Side-chain replacements in a nanobody against glutaredoxin

The target is a glutaredoxin from Gammaproteobacteria: MKLALHYYAACPFCQMVLRRLPELNIDVELRDVLSQPTFAQEQRQATGRSTVPCLRMESDDGTVSWMYESMDILQHLQKLAS

The starting binder is a nanobody of 123 residues: QLQLVESGGGLVQPGGSLRLSCEASGFIGNVPNTGWYRQAPGKQRELVAFIFTGGGIEYADSVKGRFTISRDNAKNTVYLQMNSLRPEDTAIYYCAKFKRGSVDIDDDDYIYWGKGTPVTVSS

Predicted complex (target, then binder):
Amino acid sequence: MKLALHYYAACPFCQMVLRRLPELNIDVELRDVLSQPTFAQEQRQATGRSTVPCLRMESDDGTVSWMYESMDILQHLQKLAS
Amino acid sequence: QLQLVESGGGLVQPGGSLRLSCEASGFIGNVPNTGWYRQAPGKQRELVAFIFTGGGIEYADSVKGRFTISRDNAKNTVYLQMNSLRPEDTAIYYCAKFKRGSVDIDDDDYIYWGKGTPVTVSS
Repeated sequence: MKLALHYYAACPFCQMVLRRLPELNIDVELRDVLSQPTFAQEQRQATGRSTVPCLRMESDDGTVSWMYESMDILQHLQKLAS
Repeated sequence: QLQLVESGGGLVQPGGSLRLSCEASGFIGNVPNTGWYRQAPGKQRELVAFIFTGGGIEYADSVKGRFTISRDNAKNTVYLQMNSLRPEDTAIYYCAKFKRGSVDIDDDDYIYWGKGTPVTVSS
């Protein structure tokens, strides 16, 4: 499972997730969507939405799924880490 | 009409303190998902401090230990106590209120902004 978090630094809901990541011992790629707009383009094309934070999850077979909402993302990451 | 009015900015010496206030009018009940941003000349607007609806608080690393965000729900007001001020804290400080628990990078409809209150820390 490959994980990436779409975020930008000024987003307070993104910071809610980012602050907890070091505690989880889980590999999450950090994708700043303002500095690298192609990440936002992929998210927009796949989901029709441009909201952050957004978790991108790629399974071993290459299937990509997306999760929105900071609390749901954090709960999911916590489950994966435990 | 939903409005955010900042006050408390001004000129202060390095090492000094200021207390910013953000009064929200036209909101019913508590002032949820509210915080402070700042923008220095030639820089992008950056997050300073934020209070989430659930009571969680976030600070920018550059202000941790020096700034304290708080709120008084009876007055619909959010405060930023700024201590140990430095010249690099010089900026226009903006209050922001977020309607939702996410930010749409293509649309600012989720954010109410105040007009800003200037803070100058003289060297």

Residues are numbered sequentially along each chain, not by an antibody scheme. All structures and outcomes here are computed predictions, and nothing has been measured.

The site includes a target helix bearing P12, F13, Q15, M16 and R19, along with nearby loops. The binder's L47, F50, F52 and F98 gather around target P12, and all but L47 join binder N33 against target F13. The binder's CDR3 runs along target S50 to V52, held by backbone hydrogen bonds. Each design is made from the best one so far, called the parent, and compared with it. Replacements are carried forward only when they improve on the parent.

Predicted binding after D104S+D106S is worse than that of the parent. In the parent's CDR3, D104 rests against target T51, while D106 forms a salt bridge with target R44 and a hydrogen bond with target S50. The variant cannot be placed reliably on the target. Serine has no charge to pair with arginine, which is a plausible cause, although either replacement could be responsible.

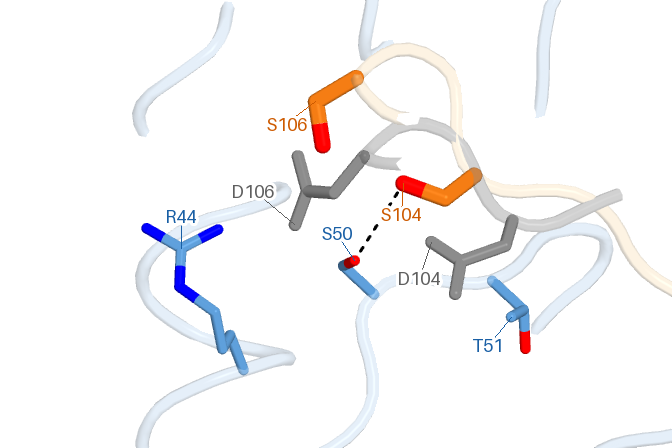
D104S+D106S near target R44, S50 and T51, with old side chains in gray, new ones in orange and target residues in blue. Each close-up shows one of several predicted models, with close polar atoms joined by dashes; the text follows the consensus of the predictions, so the two can differ.

In the Y59K+G101K mutant, predicted binding is preserved. Y59 in CDR2 only grazes target R19, and lysine there finds no lasting partner. In CDR3, K101 lies against target F13, which glycine hardly reached, but binder V103 loses its contact with that ring. One contact may simply be standing in for another.

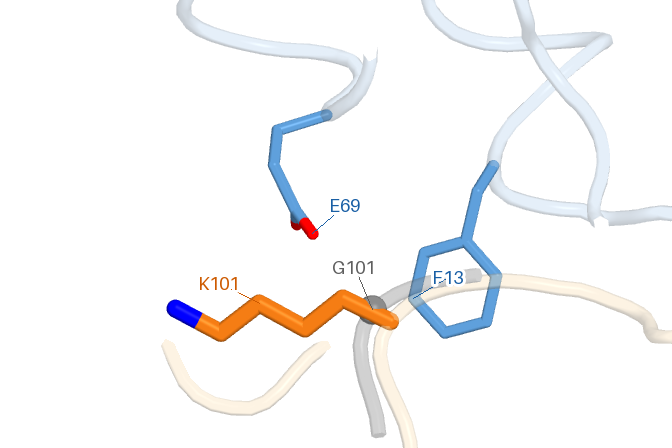
G101K beside target F13 and E69.

According to the structural model, F50Y+V103I decreases binding. The parent's F50 in CDR2 covers target P12 and F13, and its V103 in CDR3 sits against target Y8, C11 and F13 while pairing backbones with target V52. The added hydroxyl or methyl group might crowd this region, but the variant's position is too uncertain to tell.

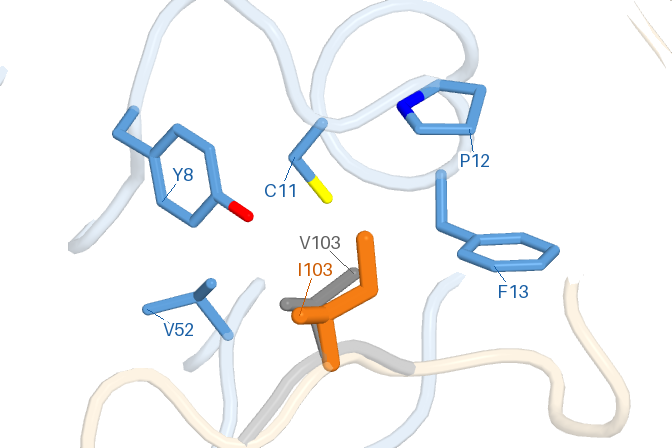
V103I among target Y8, C11, P12, F13 and V52.

The P32Y variant is expected to bind less strongly than the parent. P32 in CDR1 has no stable contact with the target, and the tyrosine variant gives no dependable complex, so contacts do not explain the loss. Proline restricts the backbone and may help shape the loop that presents binder N33 to target F13.

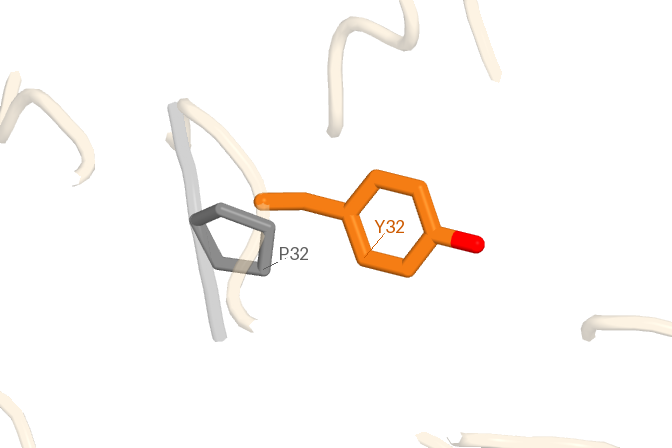
P32Y, with no target residue near enough to be drawn.

E58T yields a predicted binder equivalent to the parent. E58 in CDR2 lies against target Q15 and R19 and forms a salt bridge with the arginine. Threonine exchanges these contacts for a hydrogen bond to R19, which suggests that a negative charge is dispensable here.

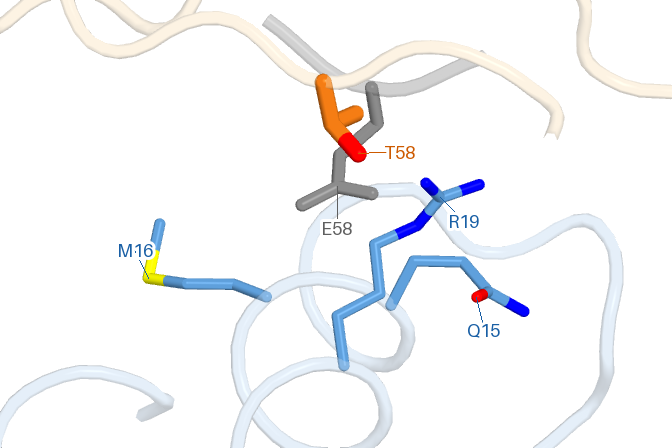
E58T beside target Q15, M16 and R19.

The computed effect of E58Y on binding is strongly positive. Tyrosine gives up the salt bridge with target R19 and keeps the contact with target Q15. Since threonine also removes the charge and gains nothing, the benefit probably comes from tyrosine itself, whose flat ring offers the glutamine a broad surface. This design becomes the parent.

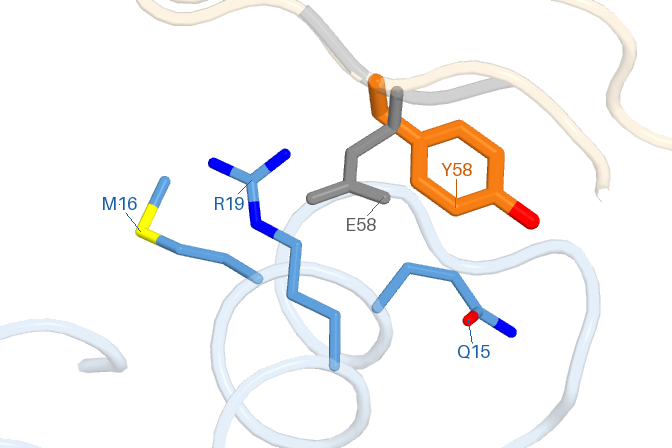
E58Y beside target Q15, M16 and R19.

Modelled binding after F50W+Y58E is far worse than that of the parent. The binder's F50 had covered target P12 and F13, and its Y58 target Q15, but no trustworthy arrangement emerges for the variant. Returning to glutamate undoes the previous gain and could account for the loss, so the effect of the larger tryptophan remains unknown.

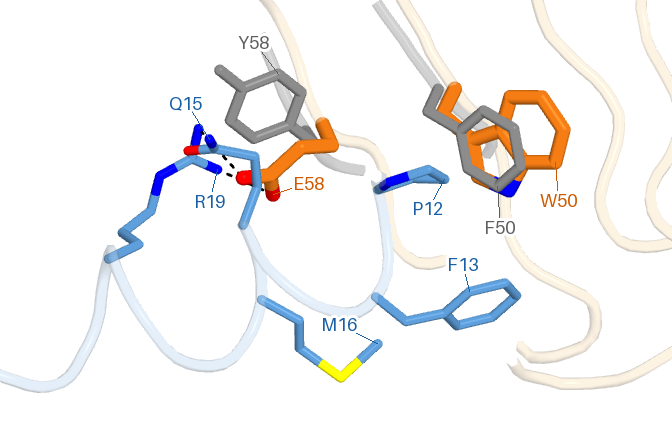
F50W+Y58E along target P12, F13, Q15, M16 and R19.

In the G101R+S102D mutant, computed binding is maintained. Both CDR3 positions previously only brushed the target. Now R101 lies on target F13 and forms a salt bridge with target E69, while D102 meets target T51 and pairs with target R49. However, D102 also sits near the negative E69, and binder V103 loses contact with F13. These costs may cancel the gains, so new salt bridges alone are a poor guide.

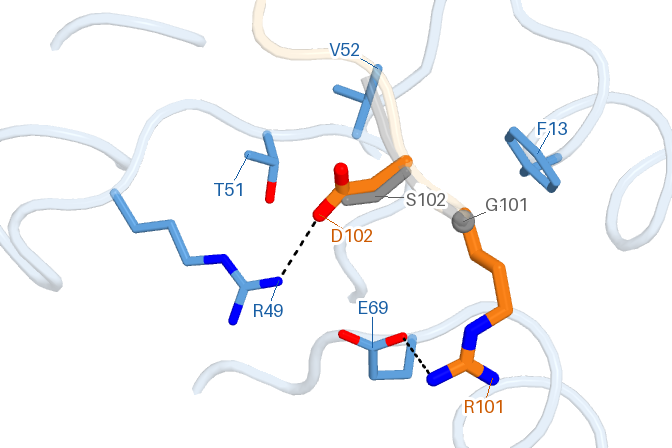
G101R+S102D among target F13, R49, T51, V52 and E69.

According to the model, N33D+G101Y reduces binding. N33 in CDR1 had rested on target F13, which aspartate scarcely reaches. Y101 gains contact with that ring as binder V103 loses it. Placing a charge beside a nonpolar ring may be costly, but the tyrosine could also contribute.

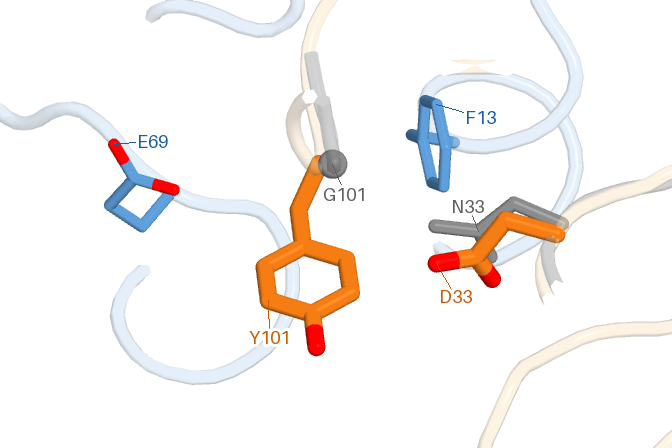
N33D+G101Y near target F13 and E69.

The R100W+V103S variant is predicted to bind about as strongly as the parent. CDR3 position 100 only skims target F13 with either side chain. S103 no longer nestles against target F13 and V52, but keeps the backbone hydrogen bond to V52 and its contacts with target Y8 and C11. Both S103 and binder Y110 gain hydrogen bonds to Y8, which may offset the lost nonpolar contact.

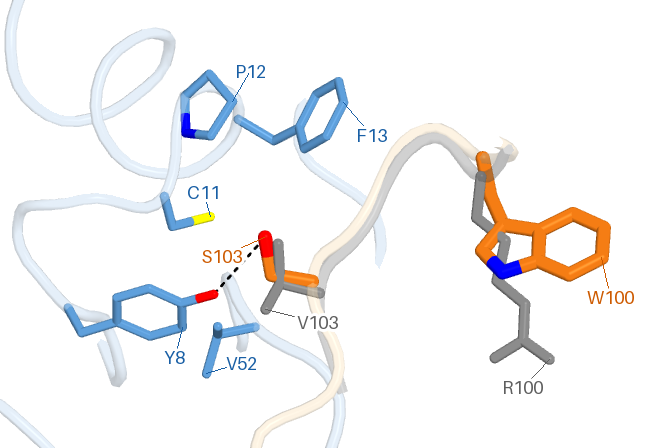
R100W+V103S with target Y8, C11, P12, F13 and V52.

S102L+V103L yields a modelled binder on par with the parent. L102 settles against target T51, which serine hardly touched. L103 loses target F13 but retains target Y8, C11 and V52, including the backbone hydrogen bond. As with serine at 103, that pairing survives, and it may matter more than the exact side-chain contacts.

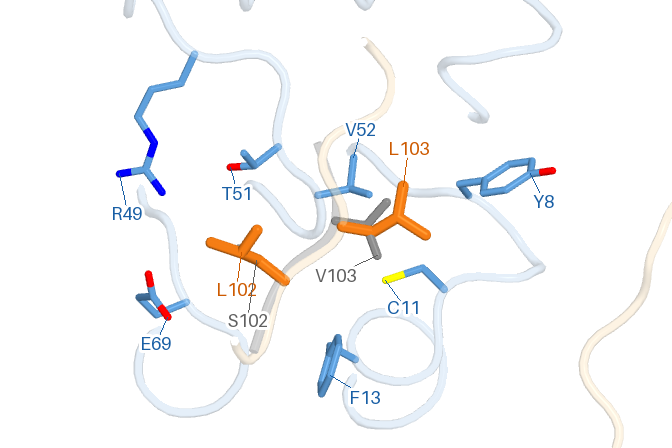
S102L+V103L with target Y8, C11, F13, T51 and V52.

The predicted effect of N33L+V103Y is strongly negative. In the parent, N33 touches target F13, and V103 fits among target Y8, C11, F13 and V52. The variant has no reliable placement from which to read new contacts. Tyrosine may be too large for the space valine occupies, though this design alone cannot separate the replacements.

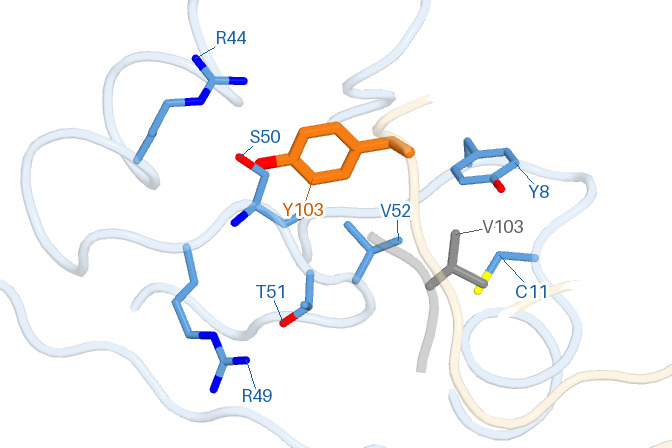
V103Y laid onto the parent's pose, near target Y8, C11, S50, T51 and V52.

Predicted binding after N33L+K99P is better than that of the parent. L33 contacts target P12 as well as F13, a nonpolar patch that suits leucine. Nearby, binder F50 shifts from target F13 to M16, and binder F52 leaves target P12 and F13. CDR3 position 99 has no steady contact before or after, so any help from proline probably comes through loop shape. Neither replacement can take sole credit, but V103Y now looks the likelier cause of the previous loss. The new parent carries N33L+E58Y+K99P.

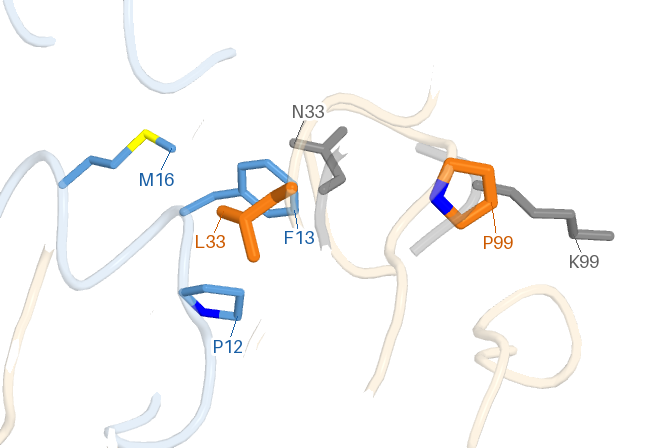
N33L+K99P near target P12, F13 and M16.

In the G101Y+D104H mutant, predicted binding is greatly diminished. The parent's G101 lightly touches target F13, E69 and S70, while its D104 now hydrogen-bonds to target S50 besides resting on target T51. How the variant would sit is unresolved. Histidine may disrupt that polar contact, but tyrosine at 101 also appeared in an earlier unfavorable design, so both remain suspect.

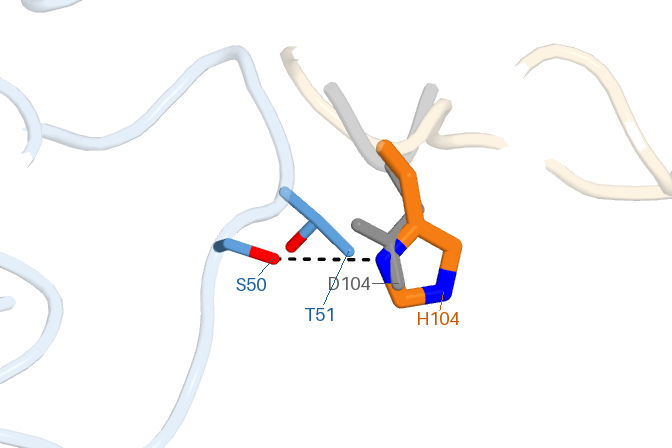
D104H beside target S50 and T51.

According to the structural model, F52L+G101R increases binding. In CDR2, leucine keeps the contact with target M16, all that remained to F52 in this parent. R101 lies against target F13, and framework residue L47 of the binder gains contact with target Q15. Arginine's long chain can cover a ring that glycine cannot, but G101R brought no net gain alongside S102D, so its value may depend on its neighbors, or F52L may supply the benefit. Both replacements pass into the parent.

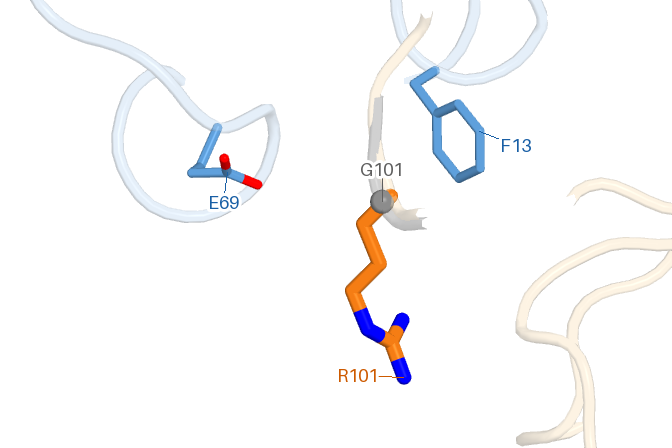
G101R beside target F13 and E69.

The R101I+I105M variant is expected to bind far less strongly than the parent. I101 leaves target F13 and sits against target E69, a poor chemical match for a hydrocarbon. Further along CDR3, M105 keeps target V33, S50 and V52 and the backbone hydrogen bond to S50, but trades target Y8 for A40. Binder L47 also loses target Q15. Reduced coverage of the target's aromatic rings may underlie the loss, with neither replacement isolated.

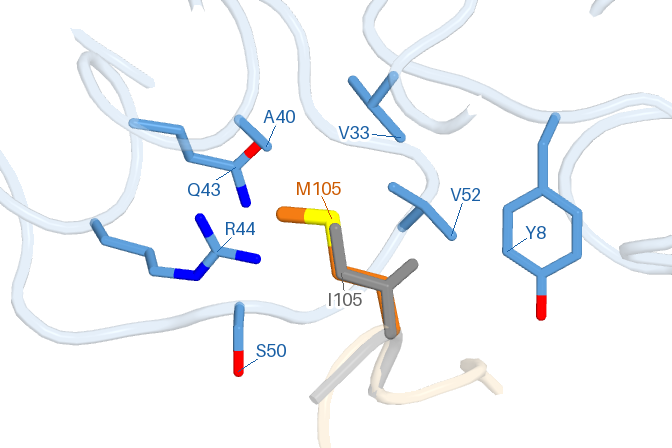
I105M among target Y8, V33, A40, S50 and V52.

R100T+D104T yields a much looser binder in the prediction. Position 100 remains at the fringe of target F13. T104 loses aspartate's hydrogen bond to target S50 and only brushes target T51. The disturbance spreads along CDR3, as I105 loses target Y8 and D106 loses its hydrogen bond to S50. This suggests that D104 helps seat the whole segment, although R100T may share the blame.

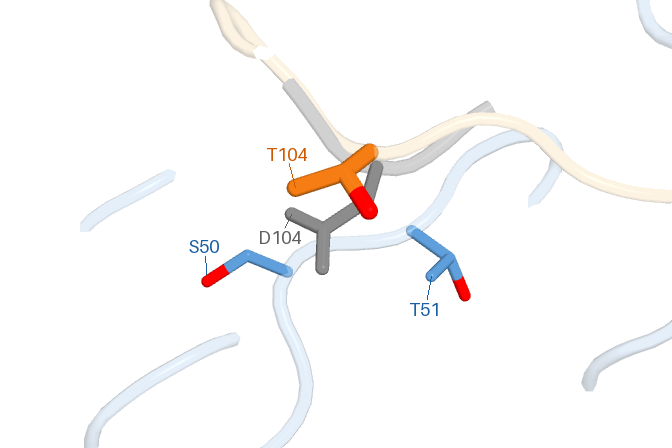
D104T beside target S50 and T51.

The best design overall carries N33L+F52L+E58Y+K99P+G101R and is predicted to bind far better than the start: QLQLVESGGGLVQPGGSLRLSCEASGFIGNVPLTGWYRQAPGKQRELVAFILTGGGIYYADSVKGRFTISRDNAKNTVYLQMNSLRPEDTAIYYCAKFPRRSVDIDDDDYIYWGKGTPVTVSS

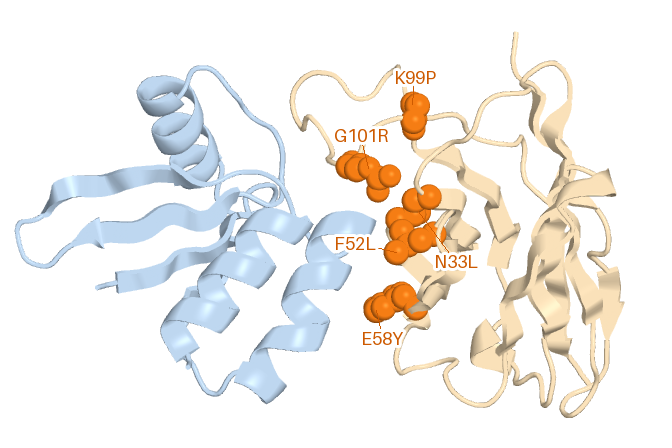
The final complex, with the target in pale blue, the binder in pale orange and side chains that differ from the start as orange spheres.

The predictions favor a binder that covers target P12, F13 and M16 with nonpolar side chains, here L33, L47, F50, L52 and F98, joined by the long chain of R101. The clearest single preference is tyrosine at binder position 58, which in the final complex both rests on target Q15 and hydrogen-bonds to it. Around this patch, binder Y37 bonds to the backbone of target A10, and the backbone of binder I57 bonds to target R19.

In CDR3, the predictions favor keeping the backbone pairing of V103 and I105 with target V52 and S50, isoleucine at 105, and aspartates at 104 and 106 for target S50 and R44. Binder position 103 accommodates valine, serine or leucine, and the prolines at 32 and 99 are worth retaining despite their lack of steady contact. Avoid removing those aspartates, and be wary of tyrosine at 101 or 103, isoleucine at either, methionine at 105, aspartate at 33 and larger rings at 50, remembering that each of these cautions rests on paired replacements.